Side-chain swaps in a nanobody against a DUF6455 protein

The target is a DUF6455 domain-containing protein from Alphaproteobacteria: MGLMKRLDERAGLMGRMMRTVGADDAMPSGMMLETAMRKAASRCLGCERPADCAHWLEAHEDGAAHAPDFCPNGDLFAAWTGQAKA

The starting nanobody, numbered sequentially along its chain: EVQLVESGGGLVQPGGSLTLSCAASGFSSSVFWTAWYRQAPGKKRELVAAIFLDEYDAYMDSVKGRFTISRDNAKNSVYLQMNSLRAEDTAVYYCARRDRRRPEYYSWGQGTLVTVSS

In silico complex, binder last:
């Protein structure tokens, strides 16, 4: 997969994950969001589990309280939504 | 909803230069993905250049060194500077954008025609 297709795929997966766990509605605004999103994007681009991510998202189209354990952005999204693991 | 309007297309001679613009209107200064695509007659649309979160720029091989994507946050606009144009660059150019709130969804412009011909 070429670099541009990798960027395109990872942006899509990250967006779907944020929507599935409700982070898109809970994210901050302004410069705090800009900094956090750059770090989140870097984590997602370095993630070696894109197929597992896609499969998990297909299984959770109705939503989930938490991202899967392998998601490098799971803690960030939980902080935004206020949904710490029980 | 964000609306995208491309401009700057036209007829240009081989070796010439052209700047495409894509102005976004609506509520978001937080762009997640912005890119230029092109589609020549009878061919599949192809990704030409992209910016991911103002951090990662990428180009297709045939345009590297000739095309430059850039973004002006104050004007909510993205540009494609095209230099050393060739006949094979003839296509309809589209801008596309994903906002941070919905990074999985594309917004598309209407397209602007670039014709490179002597």
């Amino acid at each position: 997969m070429g670099l541009m297709k990798r960027l395109d795929e990872r942006a899509g997966l990250m967006g779907r994950m944020m929507r599935t766990v409700g982070a898109d509605d809970a994210m901050p605004s302004g410069m705090m969001l800009e900094t956090a999103m750059r770090k989140a994007a870097s984590r997602c681009l370095g993630c070696e589990r894109p197929a597992d991510c896609a499969h998990w998202l297909e299984a959770h189209e109705d939503g989930a309280a938490h991202a899967p354990d392998f998601c490098p952005n799971g803690d960030l999204f939980a902080a935004w939504t206020g949904q710490a693991k029980a | 909803e964000v609306q995208l309007v491309e401009s700057g297309g036209g007829l240009v001679q081989p070796g010439g230069s052209l700047t495409l613009s894509c102005a976004a209107s609506g509520f978001s200064s937080s762009v997640f993905w912005t890119a230029w695509y092109r589609q020549a007659p009878g061919k599949k649309r192809e990704l030409v250049a992209a910016i991911f979160l103002d951090e990662y720029d990428a180009y297709m091989d045939s345009v590297k060194g000739r095309f430059t994507i850039s973004r002006d946050n104050a004007k909510n606009s993205v540009y494609l500077q095209m230099n050393s144009l060739r006949a094979e660059d003839t296509a309809v150019y589209y801008c596309a954008r994903r906002d941070r709130r919905r990074p999985e969804y594309y917004s598309w412009g209407q397209g602007t025609l670039v014709t490179v011909s002597s």

Every structure and binding outcome here is a computed prediction, and nothing has been measured.

1. Could you tell me whether swapping the binder's arginine 98 to valine improves predicted affinity? No, predicted affinity drops. In CDR3, Arg98 forms a salt bridge with the target's Asp8 and a hydrogen bond to its backbone. Valine's short, nonpolar side chain can do neither, which may explain the loss, though the variant has no reliable pose to inspect. The starting design remains the incumbent.

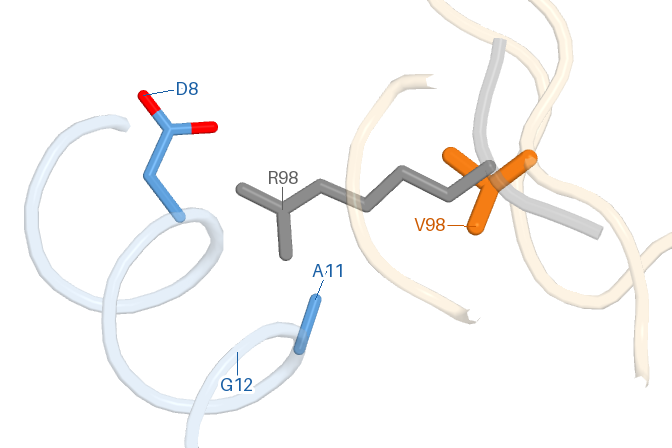
Arginine 98 to valine, with the old side chain in gray, the new one in orange and target residues Asp8, Ala11 and Gly12 in blue. Here and below, any dashes link polar atoms that lie close in one sampled model; some don't hold up in repeat predictions, and the text doesn't count them.

2. What would you predict for target engagement after swapping the binder's arginine 98 to tyrosine? Probably weaker engagement, so the incumbent stays. Tyrosine offers bulk and a hydroxyl, yet the complex again cannot be modelled with confidence. Size alone seems a poor substitute for arginine's flexible reach and positive charge near the target's Asp8.

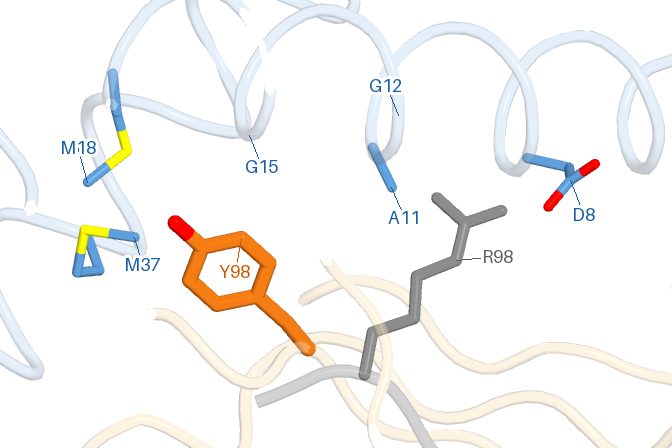
Arginine 98 to tyrosine, with target residues including Asp8, Ala11 and Gly12.

3. Does swapping phenylalanine 52 to leucine in CDR2 make the modelled association less stable? No, it is predicted to become more stable, and this variant becomes the incumbent. Leucine keeps the ring's contacts with the target's Leu7, Ala41 and Leu45 and adds Ala11. The binder's Tyr56 also gains contact with target Ala41 and a hydrogen bond to the backbone of target Arg38, while a few contacts elsewhere lapse. A smaller hydrophobic side chain may settle more easily between these helical surfaces.

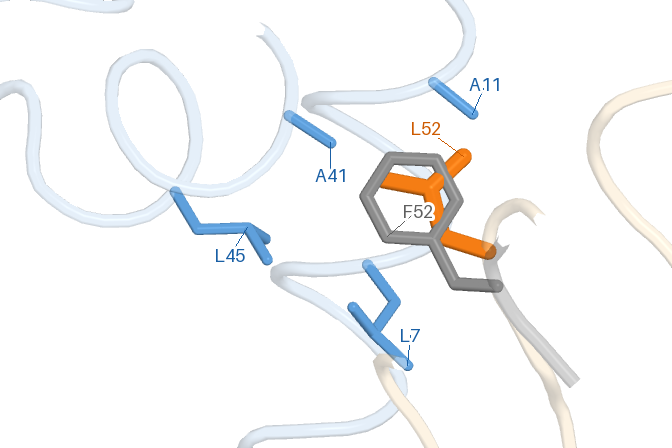
Phenylalanine 52 to leucine, among the target's Leu7, Ala11, Ala41 and Leu45.

4. How would you rate proline 103 to glutamate, in CDR3, as a change to binding? Very harmful, by the prediction, and the swap is dropped. Proline rests against the target's Gly12 and Gly15, where the lack of side chains exposes the helix backbone. A charged group plausibly suits that flat patch poorly, but the variant's placement is too uncertain to confirm it.

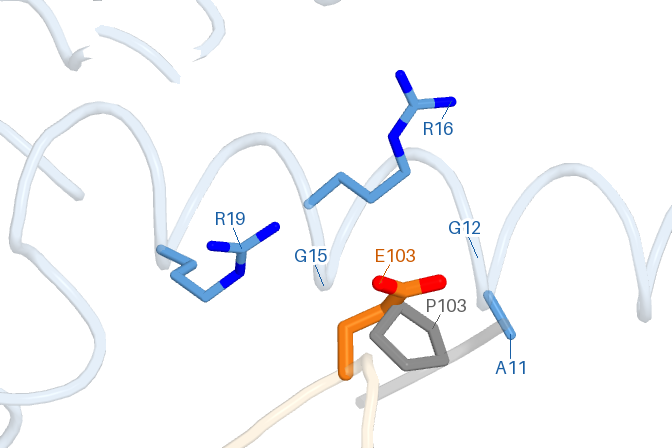
Proline 103 to glutamate, with target residues including Gly12, Gly15 and Arg16.

5. Tighter or looser binding after swapping the binder's proline 103 to glutamine? Looser, as computed, so the incumbent holds. Glutamine still touches the target's Gly15 and hydrogen-bonds to its backbone, but contact with target Gly12 goes, as does a salt bridge from binder Arg100 to target Asp24. The new bond apparently cannot make up for proline's compact shape or its stiffening of the loop.

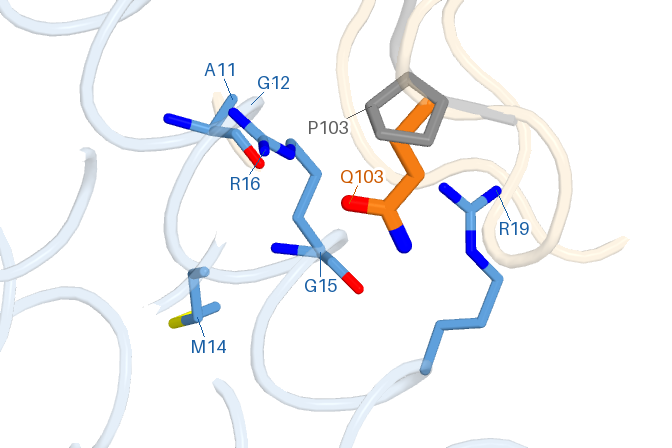
Proline 103 to glutamine, with target residues including Gly12, Met14 and Gly15.

6. Can you say whether two CDR2 swaps together, alanine 50 to leucine and tyrosine 56 to methionine, improve predicted affinity? No, predicted affinity falls sharply, and neither is kept. The binder's Ala50 only grazes target Met4 and Leu7, whereas its Tyr56 lies across target Arg38, Ala41, Ser42 and Leu45 and makes a backbone hydrogen bond. Crowding by leucine or loss of the ring could be responsible, but there is no trustworthy pose and neither swap is tested alone.

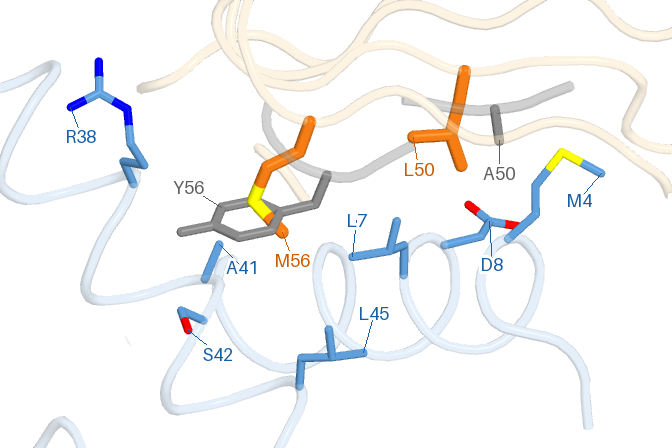
Alanine 50 to leucine and tyrosine 56 to methionine, with target residues including Met4, Leu7, Arg38 and Leu45.

7. Is the modelled association less stable after swapping tryptophan 33 to tyrosine in CDR1? No, it is predicted to be far more stable, giving a new incumbent. Tryptophan sits against the target's Asp8 and Ala11. Tyrosine keeps both contacts, reaches target Leu7 and hydrogen-bonds to Asp8, although the binder's Arg98 loses its bond to that residue's backbone. A slimmer ring tipped with a hydroxyl seems well matched to a spot where nonpolar residues border an acid.

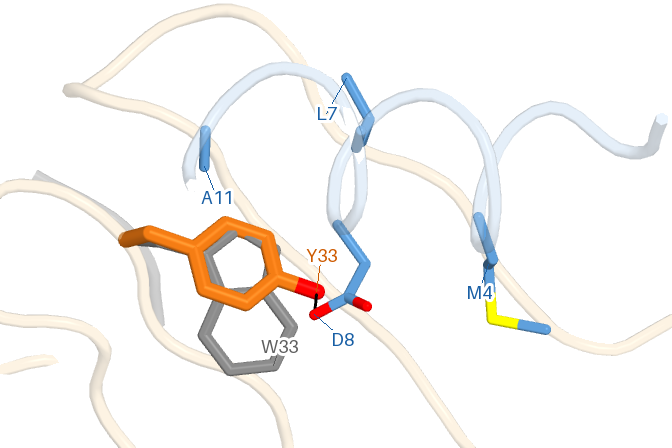
Tryptophan 33 to tyrosine, beside the target's Met4, Leu7, Asp8 and Ala11.

8. What happens to target engagement when tyrosine 106 is swapped to threonine in CDR3? Probably no change, according to the prediction, and the incumbent stays. Tyrosine's hydrogen bond to the target's Asp8 disappears, and threonine finds no lasting partner. The salt bridge from binder Arg98 to that aspartate also goes, while the binder's Leu47, Leu52 and Leu53 gain contacts. Either those polar links matter little here or the added packing compensates.

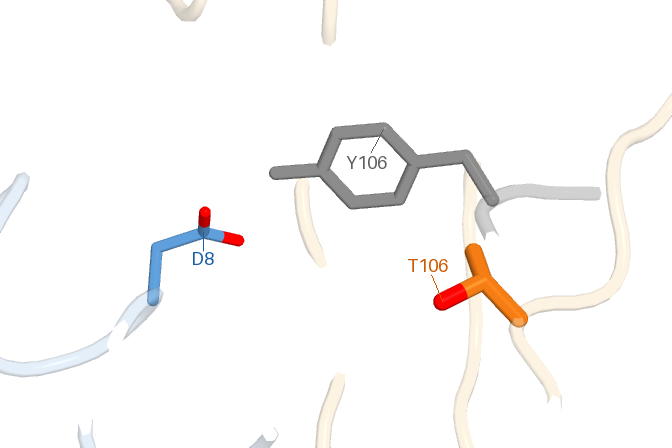
Tyrosine 106 to threonine, with the target's Asp8.

9. Does pairing glutamate 55 to leucine in CDR2 with arginine 100 to tyrosine in CDR3 destabilize the modelled association? No, predicted stability rises, and both swaps pass into the incumbent. Leucine trades a salt bridge with the target's Arg38 for packing against it. Tyrosine meets the target's Met27, Leu33 and Met37, where arginine touches Met18 and Met27. Both changes put more nonpolar surface against the target, a plausible benefit, but neither can take the credit alone.

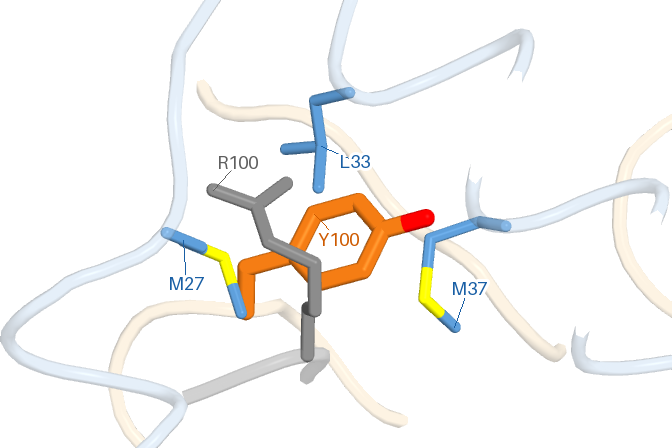
Arginine 100 to tyrosine, with the old binder laid onto the new pose beside the target's Met27, Leu33 and Met37.

10. How does alanine 58 to isoleucine, in CDR2, rate as a modification? Most likely harmful to predicted binding, so alanine stays. Isoleucine keeps the contacts with the target's Leu3 and Met4 and adds Leu7, but the binder's Phe32 and Arg98 both lose touch with target Ala11. Extra bulk in one place may lift the binder away in another.

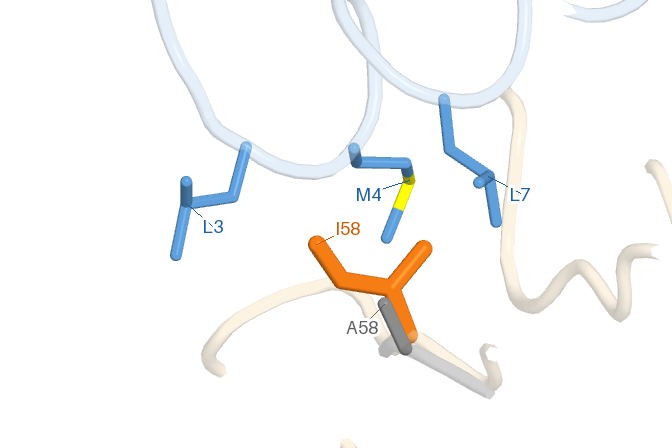
Alanine 58 to isoleucine, beside the target's Leu3, Met4 and Leu7.

11. Tighter or looser after swapping both the binder's tyrosine 33 to asparagine and its leucine 52 to isoleucine? Much looser in the prediction, and the incumbent stands. Asparagine loses the hydrogen bond to target Asp8 and hardly reaches that residue or Ala11. Isoleucine keeps target Leu7 but exchanges Ala41 and Leu45 for Met4. The binder shifts, gaining salt bridges to target Asp8 and Arg19 and losing one to Arg38. Poorer shape matching is a reasonable reading, though the blame cannot be divided between the swaps.

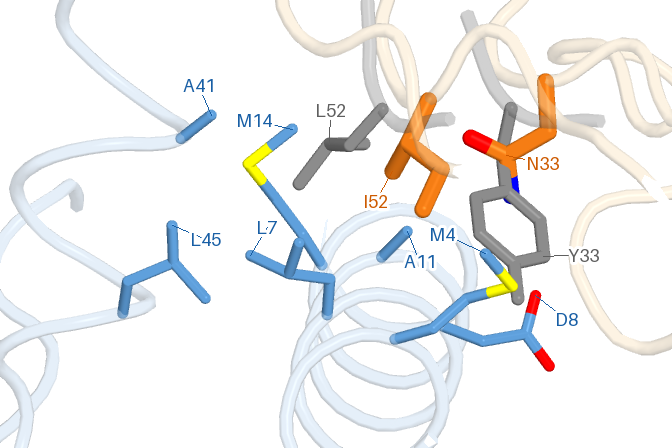
Tyrosine 33 to asparagine and leucine 52 to isoleucine, with target residues including Leu7, Asp8, Ala41 and Leu45.

12. Would you tell me whether aspartate 54 to glutamate, in CDR2, improves predicted affinity? No, predicted affinity is about steady, and aspartate is retained. Its salt bridge with the target's Arg38 dwindles to a glancing contact with the longer acid. That this costs so little suggests the bridge is not a major anchor.

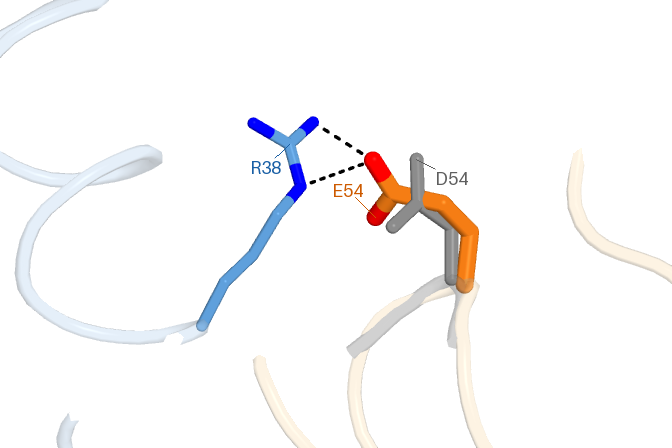
Aspartate 54 to glutamate, with the target's Arg38.

13. What do you expect tyrosine 59 to phenylalanine, in CDR2, to do to target engagement? Essentially no change is predicted, so the incumbent remains. Either ring only brushes the target's Met4, suggesting that the hydroxyl has little to do at the interface. A new contact between binder Tyr100 and target Met18 brings no evident benefit.

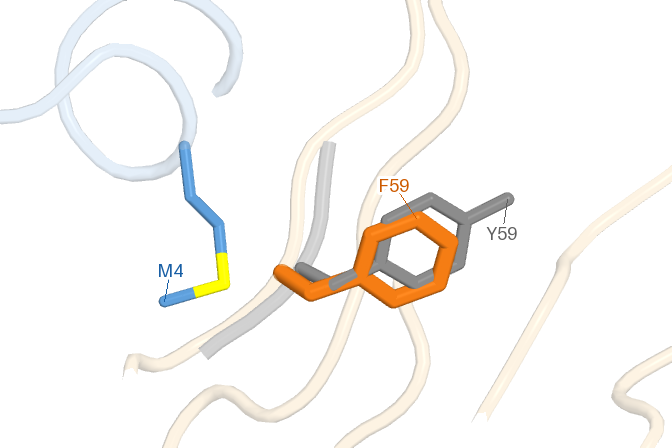
Tyrosine 59 to phenylalanine, with the target's Met4.

14. Does arginine 101 to lysine, in CDR3, make the modelled complex less stable? No, computed stability is about the same, and the swap is not carried forward. Both side chains are positive and both make only marginal contact with the target's Asp24, as might be expected at the rim of an interface.

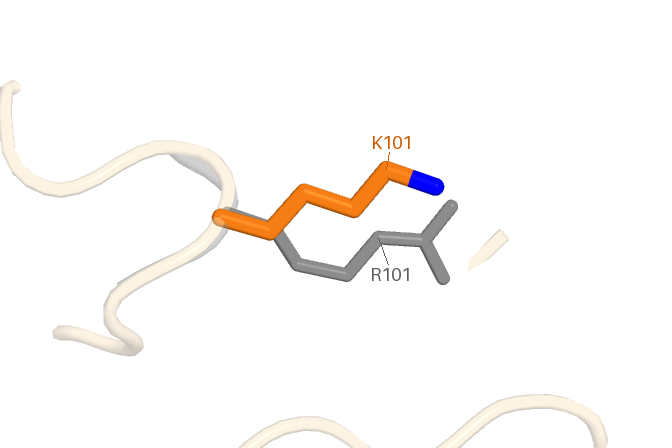
Arginine 101 to lysine, with no target residue close enough to be drawn.

15. What rating would you give the binder's arginine 98 to asparagine? Strongly harmful to predicted binding, so arginine stays. In this incumbent it lies along the target's Ala11 and Gly12, whereas asparagine holds no consistent contact. The binder's Phe32 and Pro103 also lose target Met18. Since arginine matters even without its earlier salt bridge, its long side chain may be at least as useful as its charge.

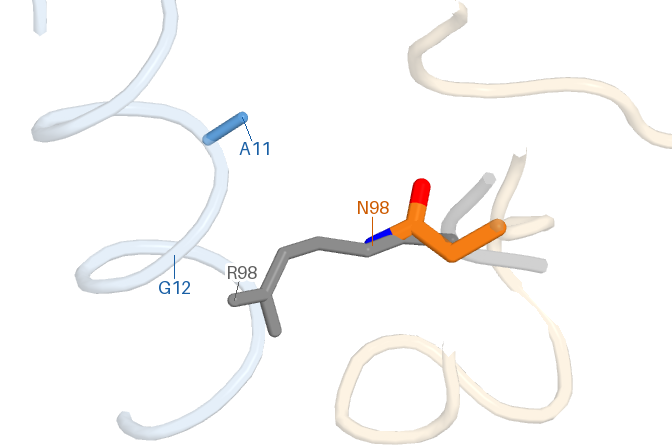
Arginine 98 to asparagine, with the target's Ala11 and Gly12.

16. Is binding tighter or looser after swapping the binder's proline 103 to glycine? It is predicted to be looser, leaving the incumbent in place. Proline now touches the target's Gly15, Met18 and Asp24, and glycine maintains none of these contacts. The binder's Arg101 gains packing and a backbone hydrogen bond at target Met27, apparently too little to offset a missing ring and a presumably floppier loop.

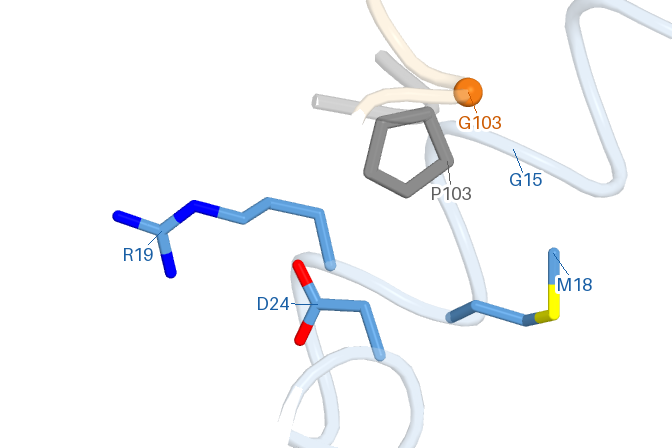
Proline 103 to glycine, with the target's Gly15, Met18, Arg19 and Asp24.

17. May I ask whether aspartate 57 to isoleucine together with tyrosine 59 to phenylalanine, both in CDR2, improves predicted affinity? No, predicted affinity holds roughly level, and the incumbent is unchanged. Before and after, position 57 only skims the target's Leu3 and Leu7, and position 59 its Met4. Added hydrophobicity seems to earn nothing where side chains scarcely meet the target.

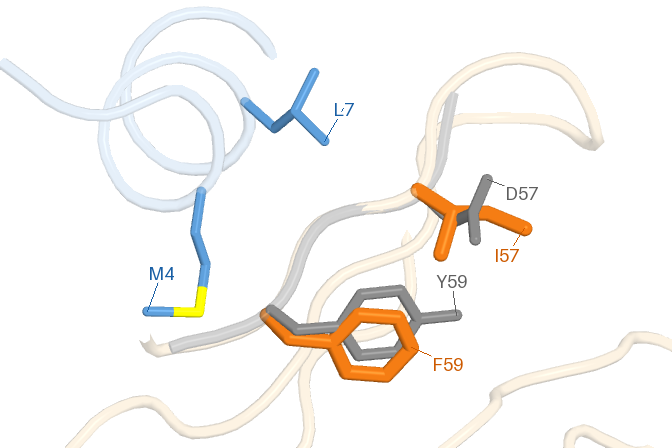
Aspartate 57 to isoleucine and tyrosine 59 to phenylalanine, with the target's Met4 and Leu7.

18. What follows for target engagement from swapping the binder's arginine 98 to glutamine and proline 103 to arginine? Much weaker engagement is predicted, and neither swap is kept. Glutamine replaces packing against target Ala11 and Gly12 with a hydrogen bond to the Ala11 backbone. The new arginine leaves proline's patch for the target's Arg19, bringing like charges together. Either swap could hurt, since both positions are sensitive when changed alone.

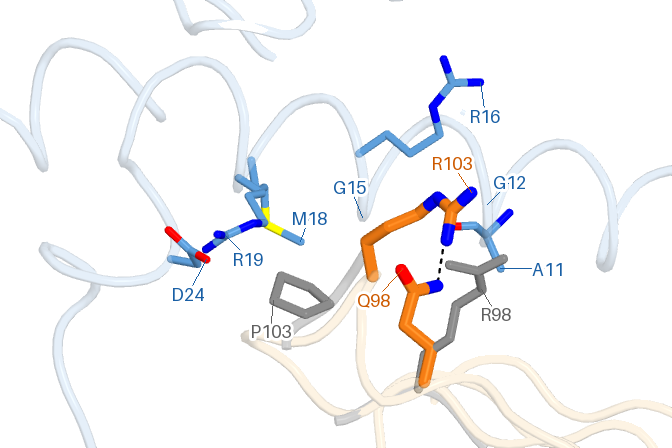
Arginine 98 to glutamine and proline 103 to arginine, with target residues including Ala11, Gly15, Met18 and Arg19.

The best design overall is the incumbent from step 9, which has a confidently modelled interface and is predicted to bind far better than the start. It carries tryptophan 33 to tyrosine, phenylalanine 52 to leucine, glutamate 55 to leucine and arginine 100 to tyrosine.

Its sequence is: EVQLVESGGGLVQPGGSLTLSCAASGFSSSVFYTAWYRQAPGKKRELVAAILLDLYDAYMDSVKGRFTISRDNAKNSVYLQMNSLRAEDTAVYYCARRDYRRPEYYSWGQGTLVTVSS

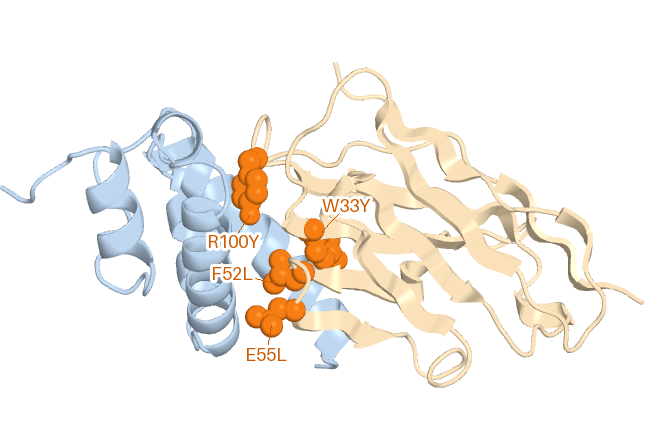
The whole final complex, with the target in pale blue, the binder in pale orange and the side chains that differ from the start as orange spheres.

Against this largely helical site, the predictions favor closely fitted packing with a well-placed polar group. The clearest cases are tyrosine at binder position 33, covering target Leu7 and Ala11 while bonding to Asp8, and leucine at binder position 52, spanning target Leu7, Ala41 and Leu45. The binder's Leu55 and Tyr100 are favored as a pair, the first against target Arg38 and the second on the target's Met27, Leu33 and Met37.

The predictions also favor keeping the binder's long Arg98 and compact Pro103 over the helix face bearing target Gly12 and Gly15, along with a small side chain at binder position 58. Keeping the binder's Ala50 and Tyr56 looks prudent, though they are only tested together. Binder positions 54, 57, 59, 101 and 106 tolerate the swaps tried without predicted gain. The changes to avoid are those that add bulk where the fit already seems snug, or give up established packing for an extra hydrogen bond or salt bridge.